A single tryptophan stands out in this binding site, set on a strand beside a helical surface that mixes polar and hydrophobic side chains. The target is an ABM domain-containing protein from Eubacteriales, and the binder is an antibody Fv. All structures and outcomes here were computed, and none was measured in an assay.

Target sequence: MLTWNVTYHTKPGQRTAFYEALTQLGVRENSLQEEGSVKYDYYFDAQDPNALLLVETWTEPALQEAHCQTELFARLQVLKVKYCADVTIDKFNY

Starting Fv: VH: EVQLVQSGAEVKKPGSSVKVSCKASGYTFTDHDISWVRQAPGQGLEWMGEIDPKKGNTYYAQKFQGRVTITADESTSTAYMELSSLRSEDTAVYYCARVLSYWSGAMMYWGQGTLVTVSS VL: NFMLTQPHSVSESPGKTVTISCTRSSGYIASNPVQWYQQRPGSAPTTVIYRFADRPSGVPDRFSGSIDSSSNSASLTISGLKTEDEADYYCQSSNPSRDVTVFGGGTKLTVL

The two are predicted to dock like this:
């Protein structure tokens, strides 16, 4: 099992617009259809209005790597450039 | 002003080791990764590895795994790259670079370079 | 892992426009940010483009970056070429986990 806590540090005031763009791209729904996807959920940070957390869980590290090679992920990277100042990742294997 | 100042040129024998220093100033040392890149004469840029000085994590190119050790000393704001079992093919200019962010990977500030010559 | 392929050399006249390509061998070019570096002889590299198309402070707007998903490539475009633009140019990217960083082979730009 692999879990990534991906924190999107959005540009000031852009968190809601970023989340709406992710929703329109269908990132969560399509990522959950991929082999080995267990969890792909977004959380608004209660303290930082410019932080959006993604918790993604995969059965195997290789399947998360395959996710990063999809066209959907490539489109997601374009959204990250538009809306985010930084992205940080905490990785957990279990 | 962000500056990365590297140690001076070195001449080494095959089979020995070299340790190049990279002293950082003008920013909070632990806020940015330091990456190491070399360039053999007349050749392109080759990534060697990187250190996160806050967490102490290191990443090495597979080609150098087992020969390279990258370290950082927060108290002196200095990163180090040590390359062991030197060969003539290791003759190169060695650069340190400050990385903008983990996600971007952009090397926004570069040291002046350190020429390491390995001669038999 | 992947490779980034650049032309070995390009040349063009002052005042003209040149484009330098950077083609990714596997995966998608957009999967991780692409940077461009300029290196003049005897000098350390300097960043001219990062995050596909962003310019650092002090880099003139005649330098631009783009990507093309259909060719799986990034491009550096330099318009209004000047003789001081004569240099080697490298693209660079990483995999998303950042444990592999790759430079392109470099492109020598000659301004005739």
């Amino acid at each position: 099992m692999l879990t990534w806590n991906v924190t999107y540090h959005t540009k000031p005031g852009q968190r809601t617009a970023f989340y709406e763009a992710l929703t329109q791209l269908g990132v969560r729904e399509n990522s959950l259809q991929e082999e080995g996807s267990v969890k792909y959920d977004y959380y608004f940070d209660a303290q930082d209005p410019n932080a959006l957390l993604l918790v993604e869980t995969w059965t195997e590290p290789a399947l998360q790597e395959a996710h990063c090679q999809t066209e959907l992920f490539a489109r997601l990277q374009v959204l990250k450039v538009k809306y985010c100042a930084d992205v940080t990742i905490d990785k957990f294997n279990y | 002003e962000v500056q990365l100042v590297q140690s001076g040129a070195e001449v080494k024998k095959p089979g020995s080791s070299v340790k190049v220093s990279c002293k950082a100033s003008g920013y909070t040392f632990t806020d940015h990764d330091i990456s190491w890149v070399r360039q053999a004469p007349g050749q392109g840029l080759e990534w060697m590895g990187e250190i996160d000085p806050k967490k102490g994590n290191t990443y090495y190119a597979q080609k150098f795994q087992g020969r390279v050790t990258i370290t950082a000393d927060e108290s002196t704001s200095t990163a180090y790259m040590e390359l062991s079992s030197l060969r003539s093919e290791d003759t190169a200019v060695y650069y340190c670079a400050r990385v903008l962010s983990y996600w971007s990977g952009a090397m926004m500030y570069w040291g002046q370079g350190t020429l390491v010559t390995v001669s038999s | 892992n992947f490779m980034l392929t650049q032309p070995h050399s390009v040349s063009e006249s002052p005042g003209k426009t040149v484009t330098i390509s950077c083609t990714r061998s596997s995966g998608y070019i957009a999967s991780n940010p692409v940077q461009w570096y300029q290196q003049r002889p005897g000098s350390a590299p300097t960043t001219v483009i990062y995050r596909f198309a962003d310019r650092p402070s002090g880099v003139p707007d005649r330098f631009s970056g783009s990507i093309d998903s259909s060719s799986n490539s990034a491009s550096l475009t330099i318009s209004g070429l000047k003789t001081e633009d004569e240099a080697d140019y490298y693209c660079q990217s990483s995999n998303p986990s950042r444990d592999v960083t790759v430079f392109g082979g470099g492109t020598k730009l000659t301004v005739l």

Numbering is sequential along each chain, with no antibody scheme applied. Binder residues are labelled heavy or light.

In the starting model, heavy Trp103 lay against target Lys80, Val81 and Val87, while heavy Lys55 and Tyr102 made polar contacts with target Asp90 and Lys91, respectively. The light chain mostly covered the helical surface.

## Design 1: light 31 and 96

Light p.Ser31Asn and p.Pro96Tyr together came out behind the starting design in the prediction. Light Ser31, in CDR-L1, had made a backbone hydrogen bond to target Gln77, and light Pro96, in CDR-L3, had rested on target Cys68 and Phe73. Both replacements were larger and may have crowded the interface, but the variant could not be placed reliably, and neither change could be blamed alone.

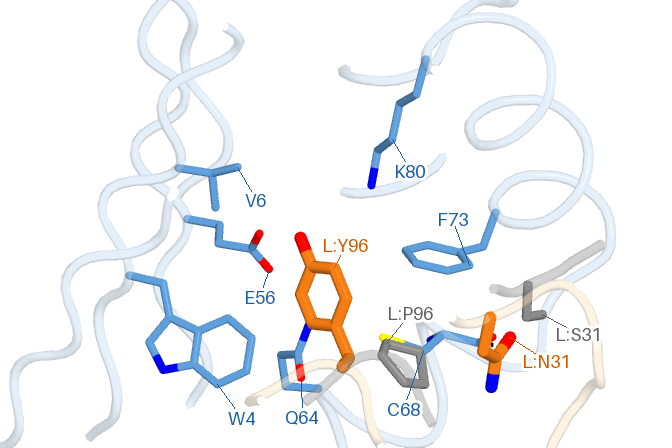
Light p.Ser31Asn and p.Pro96Tyr, with old side chains in gray, new ones in orange and target residues, including Trp4, Cys68 and Phe73, in blue. Each close-up shows one of several predicted models, with close polar atoms joined by dashes; a bond that most other predictions lack is treated as absent in the text.

## Design 2: light 56

Light p.Pro56Ala left the prediction about where it was. Neither proline nor alanine at this CDR-L2 position kept a lasting contact with the target, which probably explained the indifference. Heavy Trp103 picked up packing against target Asp86 without evident benefit, and the starting design was retained.

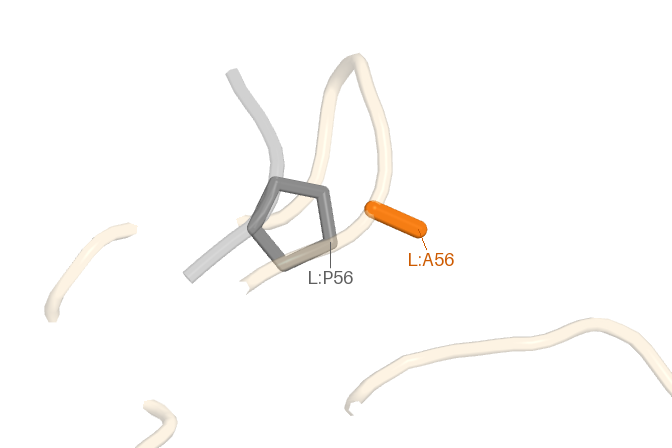
Light p.Pro56Ala, with no target residue near enough to draw.

## Design 3: light 52

Light p.Phe52Asp gave a predicted loss and was dropped. The CDR-L2 phenylalanine had covered target Val81, whereas the aspartate variant found no dependable binding orientation. A carboxylate is costly to strip of water and gets little in return from a valine, so the loss of a hydrophobic partner was a plausible cause.

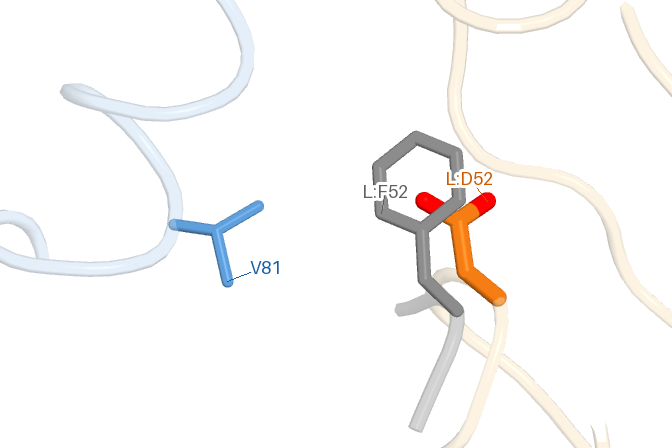
Light p.Phe52Asp beside target Val81.

## Design 4: light 52

With light p.Phe52Thr, the modelled interaction got weaker. The ring that had lain against target Val81 was gone, and the placement of the Fv was again uncertain. Since threonine is neutral, charge alone could not account for both results at this position. More likely, neither short side chain could replace the broad nonpolar face of phenylalanine, which stayed.

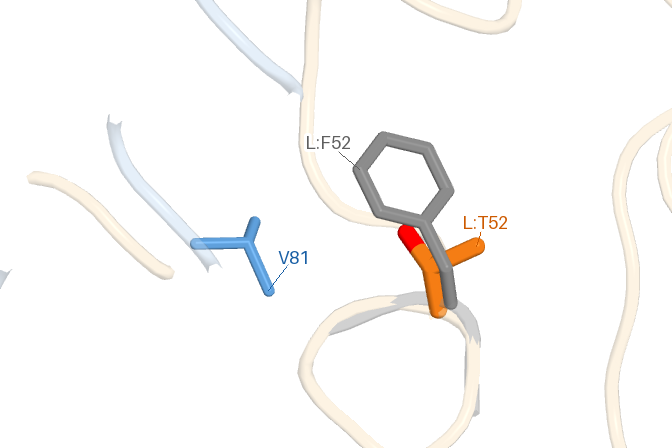
Light p.Phe52Thr near target Val81, with the variant laid onto the earlier design's pose.

## Design 5: light 30

The modelled interface deteriorated with light p.Ala30Trp. The CDR-L1 alanine had met target Ala74, a close contact between two very small side chains. The indole may have been hard to accommodate in this version of the loop, although there was no trustworthy complex in which to check. Alanine was kept.

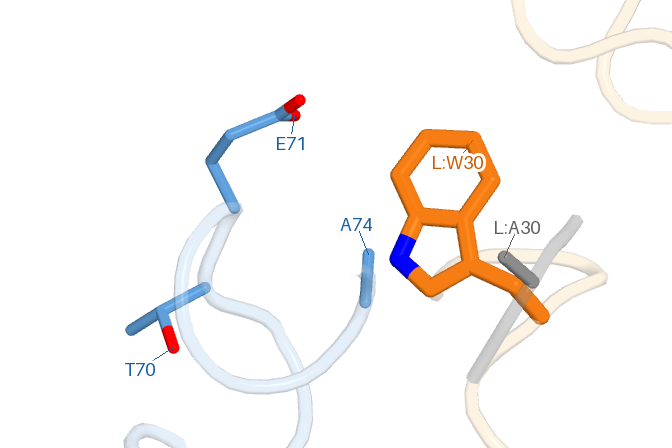
Light p.Ala30Trp with target Thr70, Glu71 and Ala74.

## Design 6: light 31

Light p.Ser31Pro fell behind in the prediction and was discarded. Serine had formed a backbone hydrogen bond with target Gln77, while the proline variant had no well-defined pose. Proline removes both the hydroxyl and the backbone amide hydrogen and restricts the loop's shape, any of which might have upset the fit against the helix.

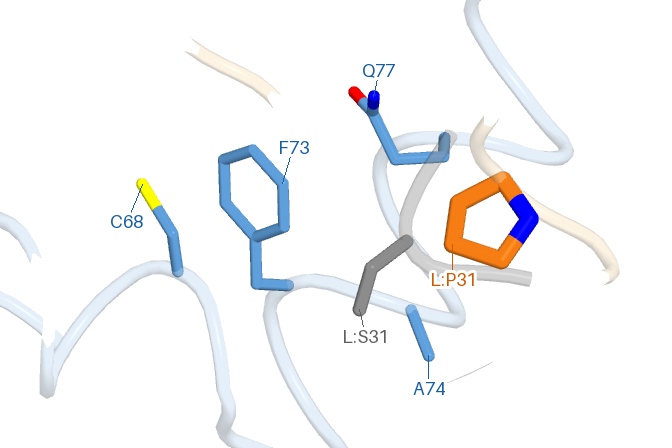
Light p.Ser31Pro among target Cys68, Phe73, Ala74 and Gln77.

## Design 7: light 28

Light p.Tyr28Phe came out level in the prediction. Both CDR-L1 rings lay along target Gln69, Thr70, Glu71 and Ala74, suggesting that the tyrosine hydroxyl contributed little. Heavy Trp103 again added a contact with target Asp86, and the change was not carried forward.

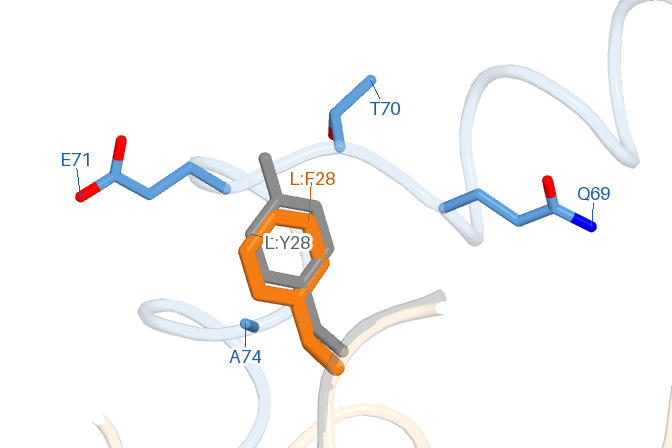
Light p.Tyr28Phe alongside target Gln69, Thr70, Glu71 and Ala74.

## Design 8: heavy 55

Heavy p.Lys55Arg made no appreciable difference to the modelled interaction. The CDR-H2 lysine had formed a salt bridge with target Asp90, but arginine, despite carrying the same charge, held no steady contact. The bridge therefore seemed to be worth little, as is common when water competes for both partners. The starting Fv remained the best design so far.

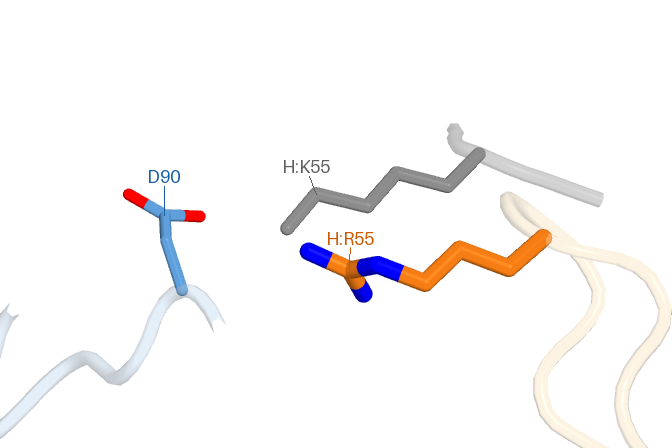
Heavy p.Lys55Arg near target Asp90.

## Design 9: light 28 and 33

Light p.Tyr28Asn and p.Pro33Leu, both in CDR-L1, produced a large predicted gain and became the best design so far. Light Asn28 traded the ring's broad packing for a backbone hydrogen bond to target Gln69. Light Pro33 had only grazed target Gln77, and leucine brushed both that residue and target Val81.

Contacts also shifted farther away. Heavy Ser101 gained a hydrogen bond to target Asp86, and heavy Trp103 packed against the same residue. Light Pro96 left target Cys68 and made a backbone hydrogen bond to target Lys91. The Fv may have settled more closely against the strands, but the contributions of the two changes could not be separated.

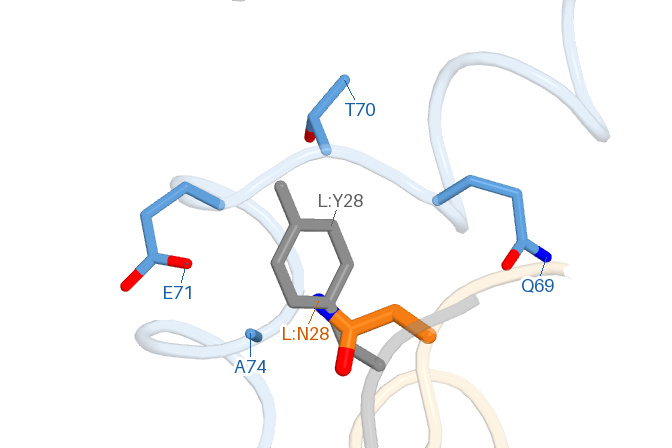
Light p.Tyr28Asn with target Gln69, Thr70, Glu71 and Ala74.

## Design 10: light 54

Light p.Asp54Phe came out behind the best design so far in the prediction. The CDR-L2 aspartate had scarcely reached target Val81, whereas phenylalanine packed against it. That looked like a reasonable hydrophobic pairing, so the contacts did not explain the loss. Aspartate was retained.

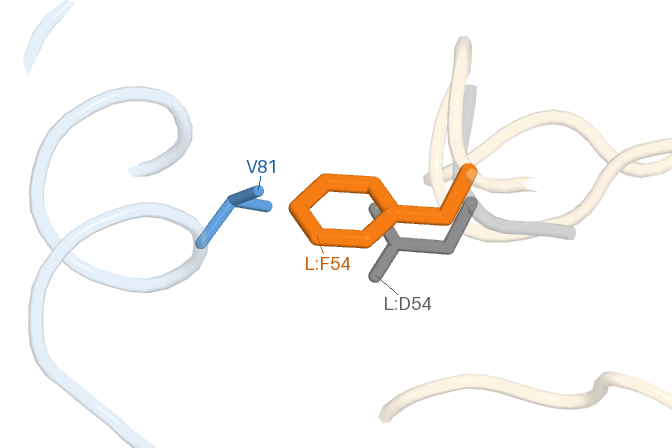
Light p.Asp54Phe next to target Val81.

## Design 11: light 94

The modelled interaction got stronger with light p.Ser94Lys, and the change was carried forward. Neither side chain at this CDR-L3 position touched the target consistently. An effect on loop shape or longer-range electrostatics was possible, but no direct contact accounted for the gain.

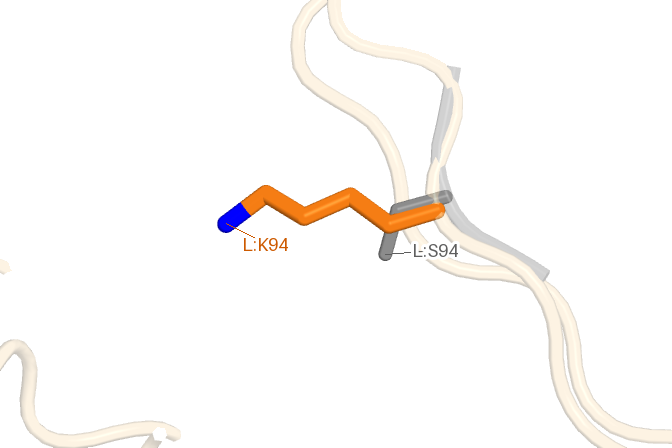
Light p.Ser94Lys, with no target residue within drawing distance.

## Design 12: light 98

Light p.Arg98His brought a predicted loss and was set aside. The CDR-L3 arginine had both packed against target Glu65 and formed a salt bridge with it. Histidine, shorter and mostly neutral, kept the packing but offered a hydrogen bond in place of the ion pair. Heavy Trp103 also lost its contact with target Val81, and light Ser97 its hydrogen bond to target Gln64, so the cost may have been spread across the interface.

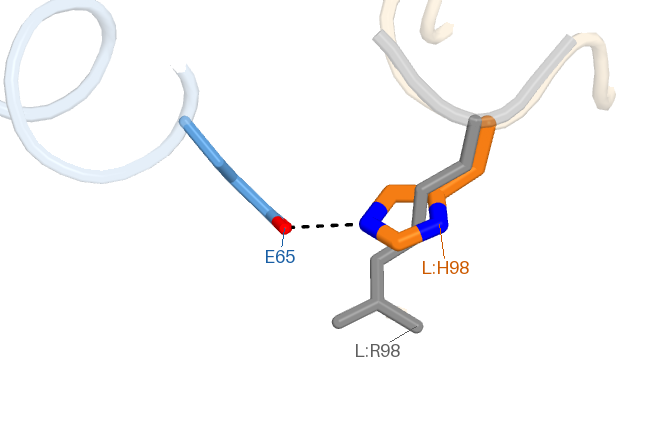
Light p.Arg98His beside target Glu65.

## Design 13: heavy 55 and light 30

Heavy p.Lys55Asn combined with light p.Ala30Tyr left the modelled interaction essentially unchanged, and neither was kept. The asparagine gave up the salt bridge to target Asp90. The tyrosine preserved packing on target Ala74, extended it to Val78 and made a backbone hydrogen bond to Gln77, while light Ser97 lost its packing on target Glu65.

Gains and losses may have cancelled, or each may have been small. An aromatic ring could evidently fit at light 30 in this background, so the earlier tryptophan result did not amount to a general ban on bulk.

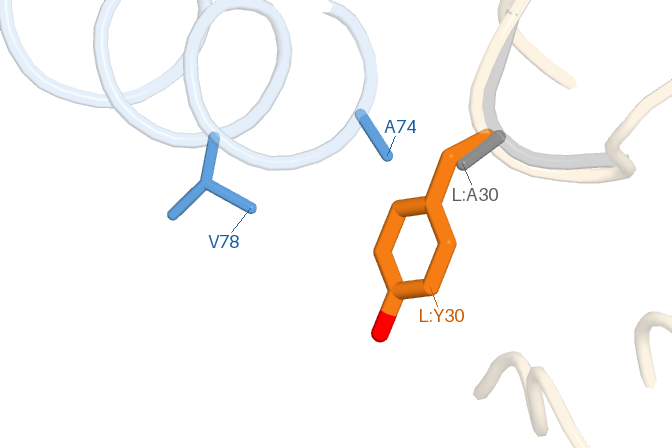
Light p.Ala30Tyr with target Ala74 and Val78.

## Design 14: light 96

With light p.Pro96Ser, the modelled interface deteriorated sharply. Proline's backbone hydrogen bond to target Lys91 gave way to a hydrogen bond from serine to target Glu65. Next door, light Ser97 lost its bond to target Gln64, and both light Ser97 and Arg98 stopped packing on target Glu65. A small polar residue with a different partner may have drawn CDR-L3 out of position. The change was rejected.

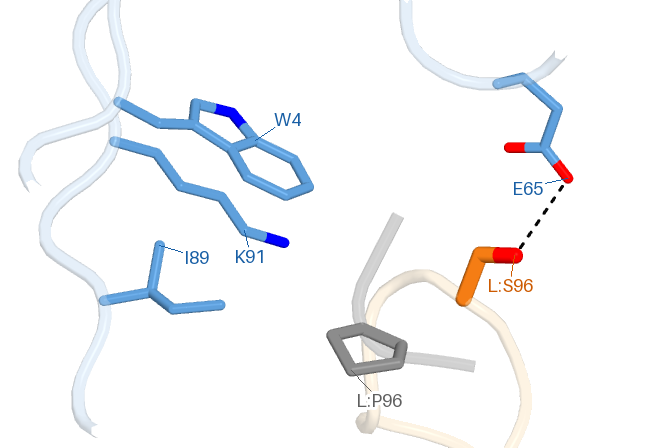
Light p.Pro96Ser among target Trp4, Glu65, Ile89 and Lys91.

## Design 15: light 96

Light p.Pro96Tyr, this time on its own, ran even with the best design so far in the prediction and was not adopted. Tyrosine preserved the backbone hydrogen bond to target Lys91, so that contact did not require proline's ring. In CDR-L1, light Asn28 exchanged its bond to target Gln69 for one to Glu71 and packed on Ala74, while light Leu33 settled against target Gln77.

This tolerance cast some suspicion on light p.Ser31Asn in the first design, although the backgrounds differed.

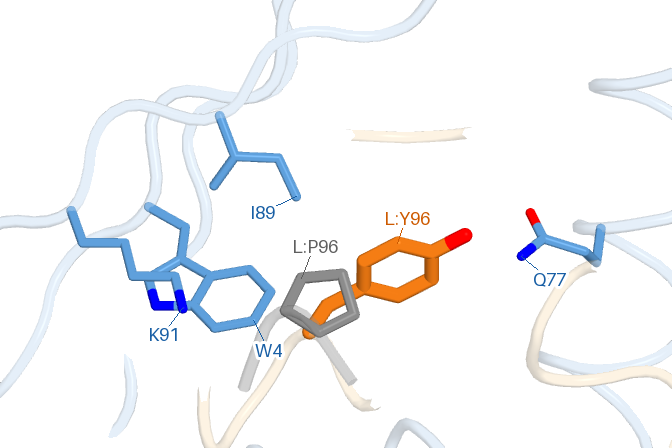
Light p.Pro96Tyr with target Trp4, Gln77, Ile89 and Lys91.

## Design 16: light 96

Light p.Pro96Asp caused a large predicted loss and was discarded. Aspartate hydrogen-bonded to target Gln69, and the backbone bond to target Lys91 disappeared. So did the contacts of light Ser97 with target Gln64 and Glu65, and the salt bridge from heavy Lys55 to target Asp90. As with serine, a short polar side chain seemed to favor a partner on the helix at the expense of the strand.

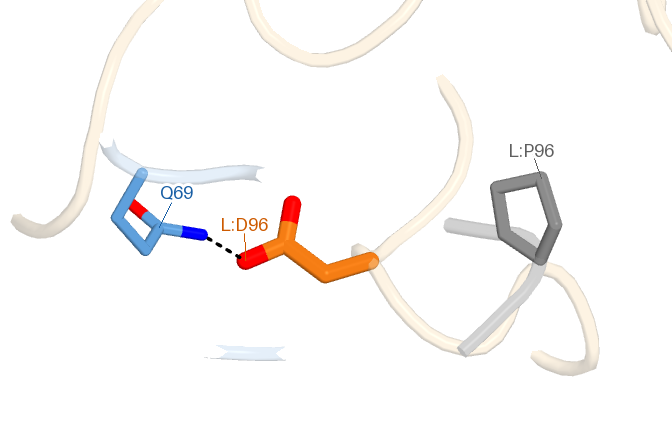
Light p.Pro96Asp near target Gln69, with the old binder laid onto the new pose.

## Design 17: light 96

Light p.Pro96Ile came out ahead in the prediction and became the best design so far. Isoleucine kept the backbone hydrogen bond to target Lys91 and added packing against target Trp4. Its branched hydrocarbon probably suited the indole surface, supplying a contact that proline and tyrosine had not made. Unlike serine and aspartate, it also had no polar side-chain group to seek a partner elsewhere.

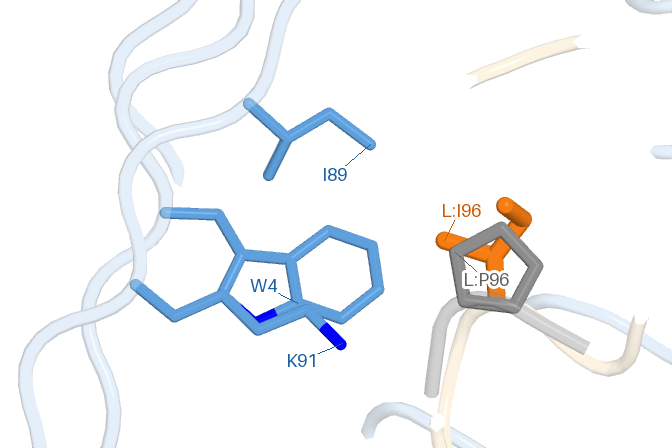
Light p.Pro96Ile with target Trp4, Ile89 and Lys91.

## Design 18: light 98

Light p.Arg98His, now alongside light Ile96, was about neutral in the prediction, and arginine stayed. Histidine again replaced the salt bridge to target Glu65 with a hydrogen bond while keeping the packing. This time no contacts were lost elsewhere. The isoleucine may have steadied the loop enough to make the ion pair less important.

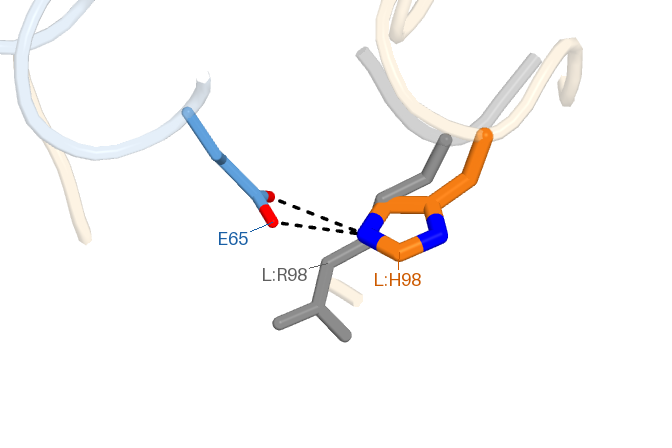
Light p.Arg98His next to target Glu65.

## The resulting Fv

Design 17 was the best overall and came out far ahead of the start in the prediction. It carried light p.Tyr28Asn, p.Pro33Leu, p.Ser94Lys and p.Pro96Ile, with the heavy chain unchanged.

Final Fv: VH: EVQLVQSGAEVKKPGSSVKVSCKASGYTFTDHDISWVRQAPGQGLEWMGEIDPKKGNTYYAQKFQGRVTITADESTSTAYMELSSLRSEDTAVYYCARVLSYWSGAMMYWGQGTLVTVSS VL: NFMLTQPHSVSESPGKTVTISCTRSSGNIASNLVQWYQQRPGSAPTTVIYRFADRPSGVPDRFSGSIDSSSNSASLTISGLKTEDEADYYCQSKNISRDVTVFGGGTKLTVL

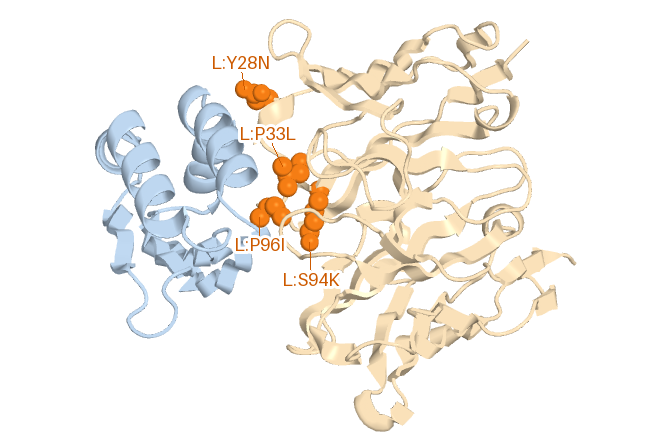
The whole final complex, with the target in pale blue, the binder in pale orange and side chains that differ from the start as orange spheres.

## What this target wants

The predictions favored a binder that spanned the helices and the neighboring strands. On the heavy chain, Trp103 supplied a broad aromatic surface against target Lys80, Val81, Asp86 and Val87, flanked by hydrogen bonds from heavy Ser101 to target Asp86 and heavy Tyr102 to target Lys91. Light Arg51 bonded to the target backbone at Val81, Cys84 and Ala85, and light Asp99 paired with target Lys91. These binder positions were never varied, so their importance was inferred from contacts alone.

Among the tested positions, the models favored isoleucine at light 96, with its side chain on target Trp4 and its backbone bonded to Lys91. They also preferred phenylalanine at light 52 over target Val81, and serine at light 31, which in the final model bonded to target Cys68, Gln69 and Gln77. Light Asn28 and Leu33 were favored as a pair, and light Lys94 helped without a direct contact. Arginine was the safer choice at light 98, opposite target Glu65, though its advantage depended on the background. The salt bridge from heavy Lys55 appeared dispensable.

The predictions argued most strongly against serine or aspartate at light 96. They also disfavored short polar residues at light 52, phenylalanine at light 54 and, in the starting background, proline at light 31 or tryptophan at light 30.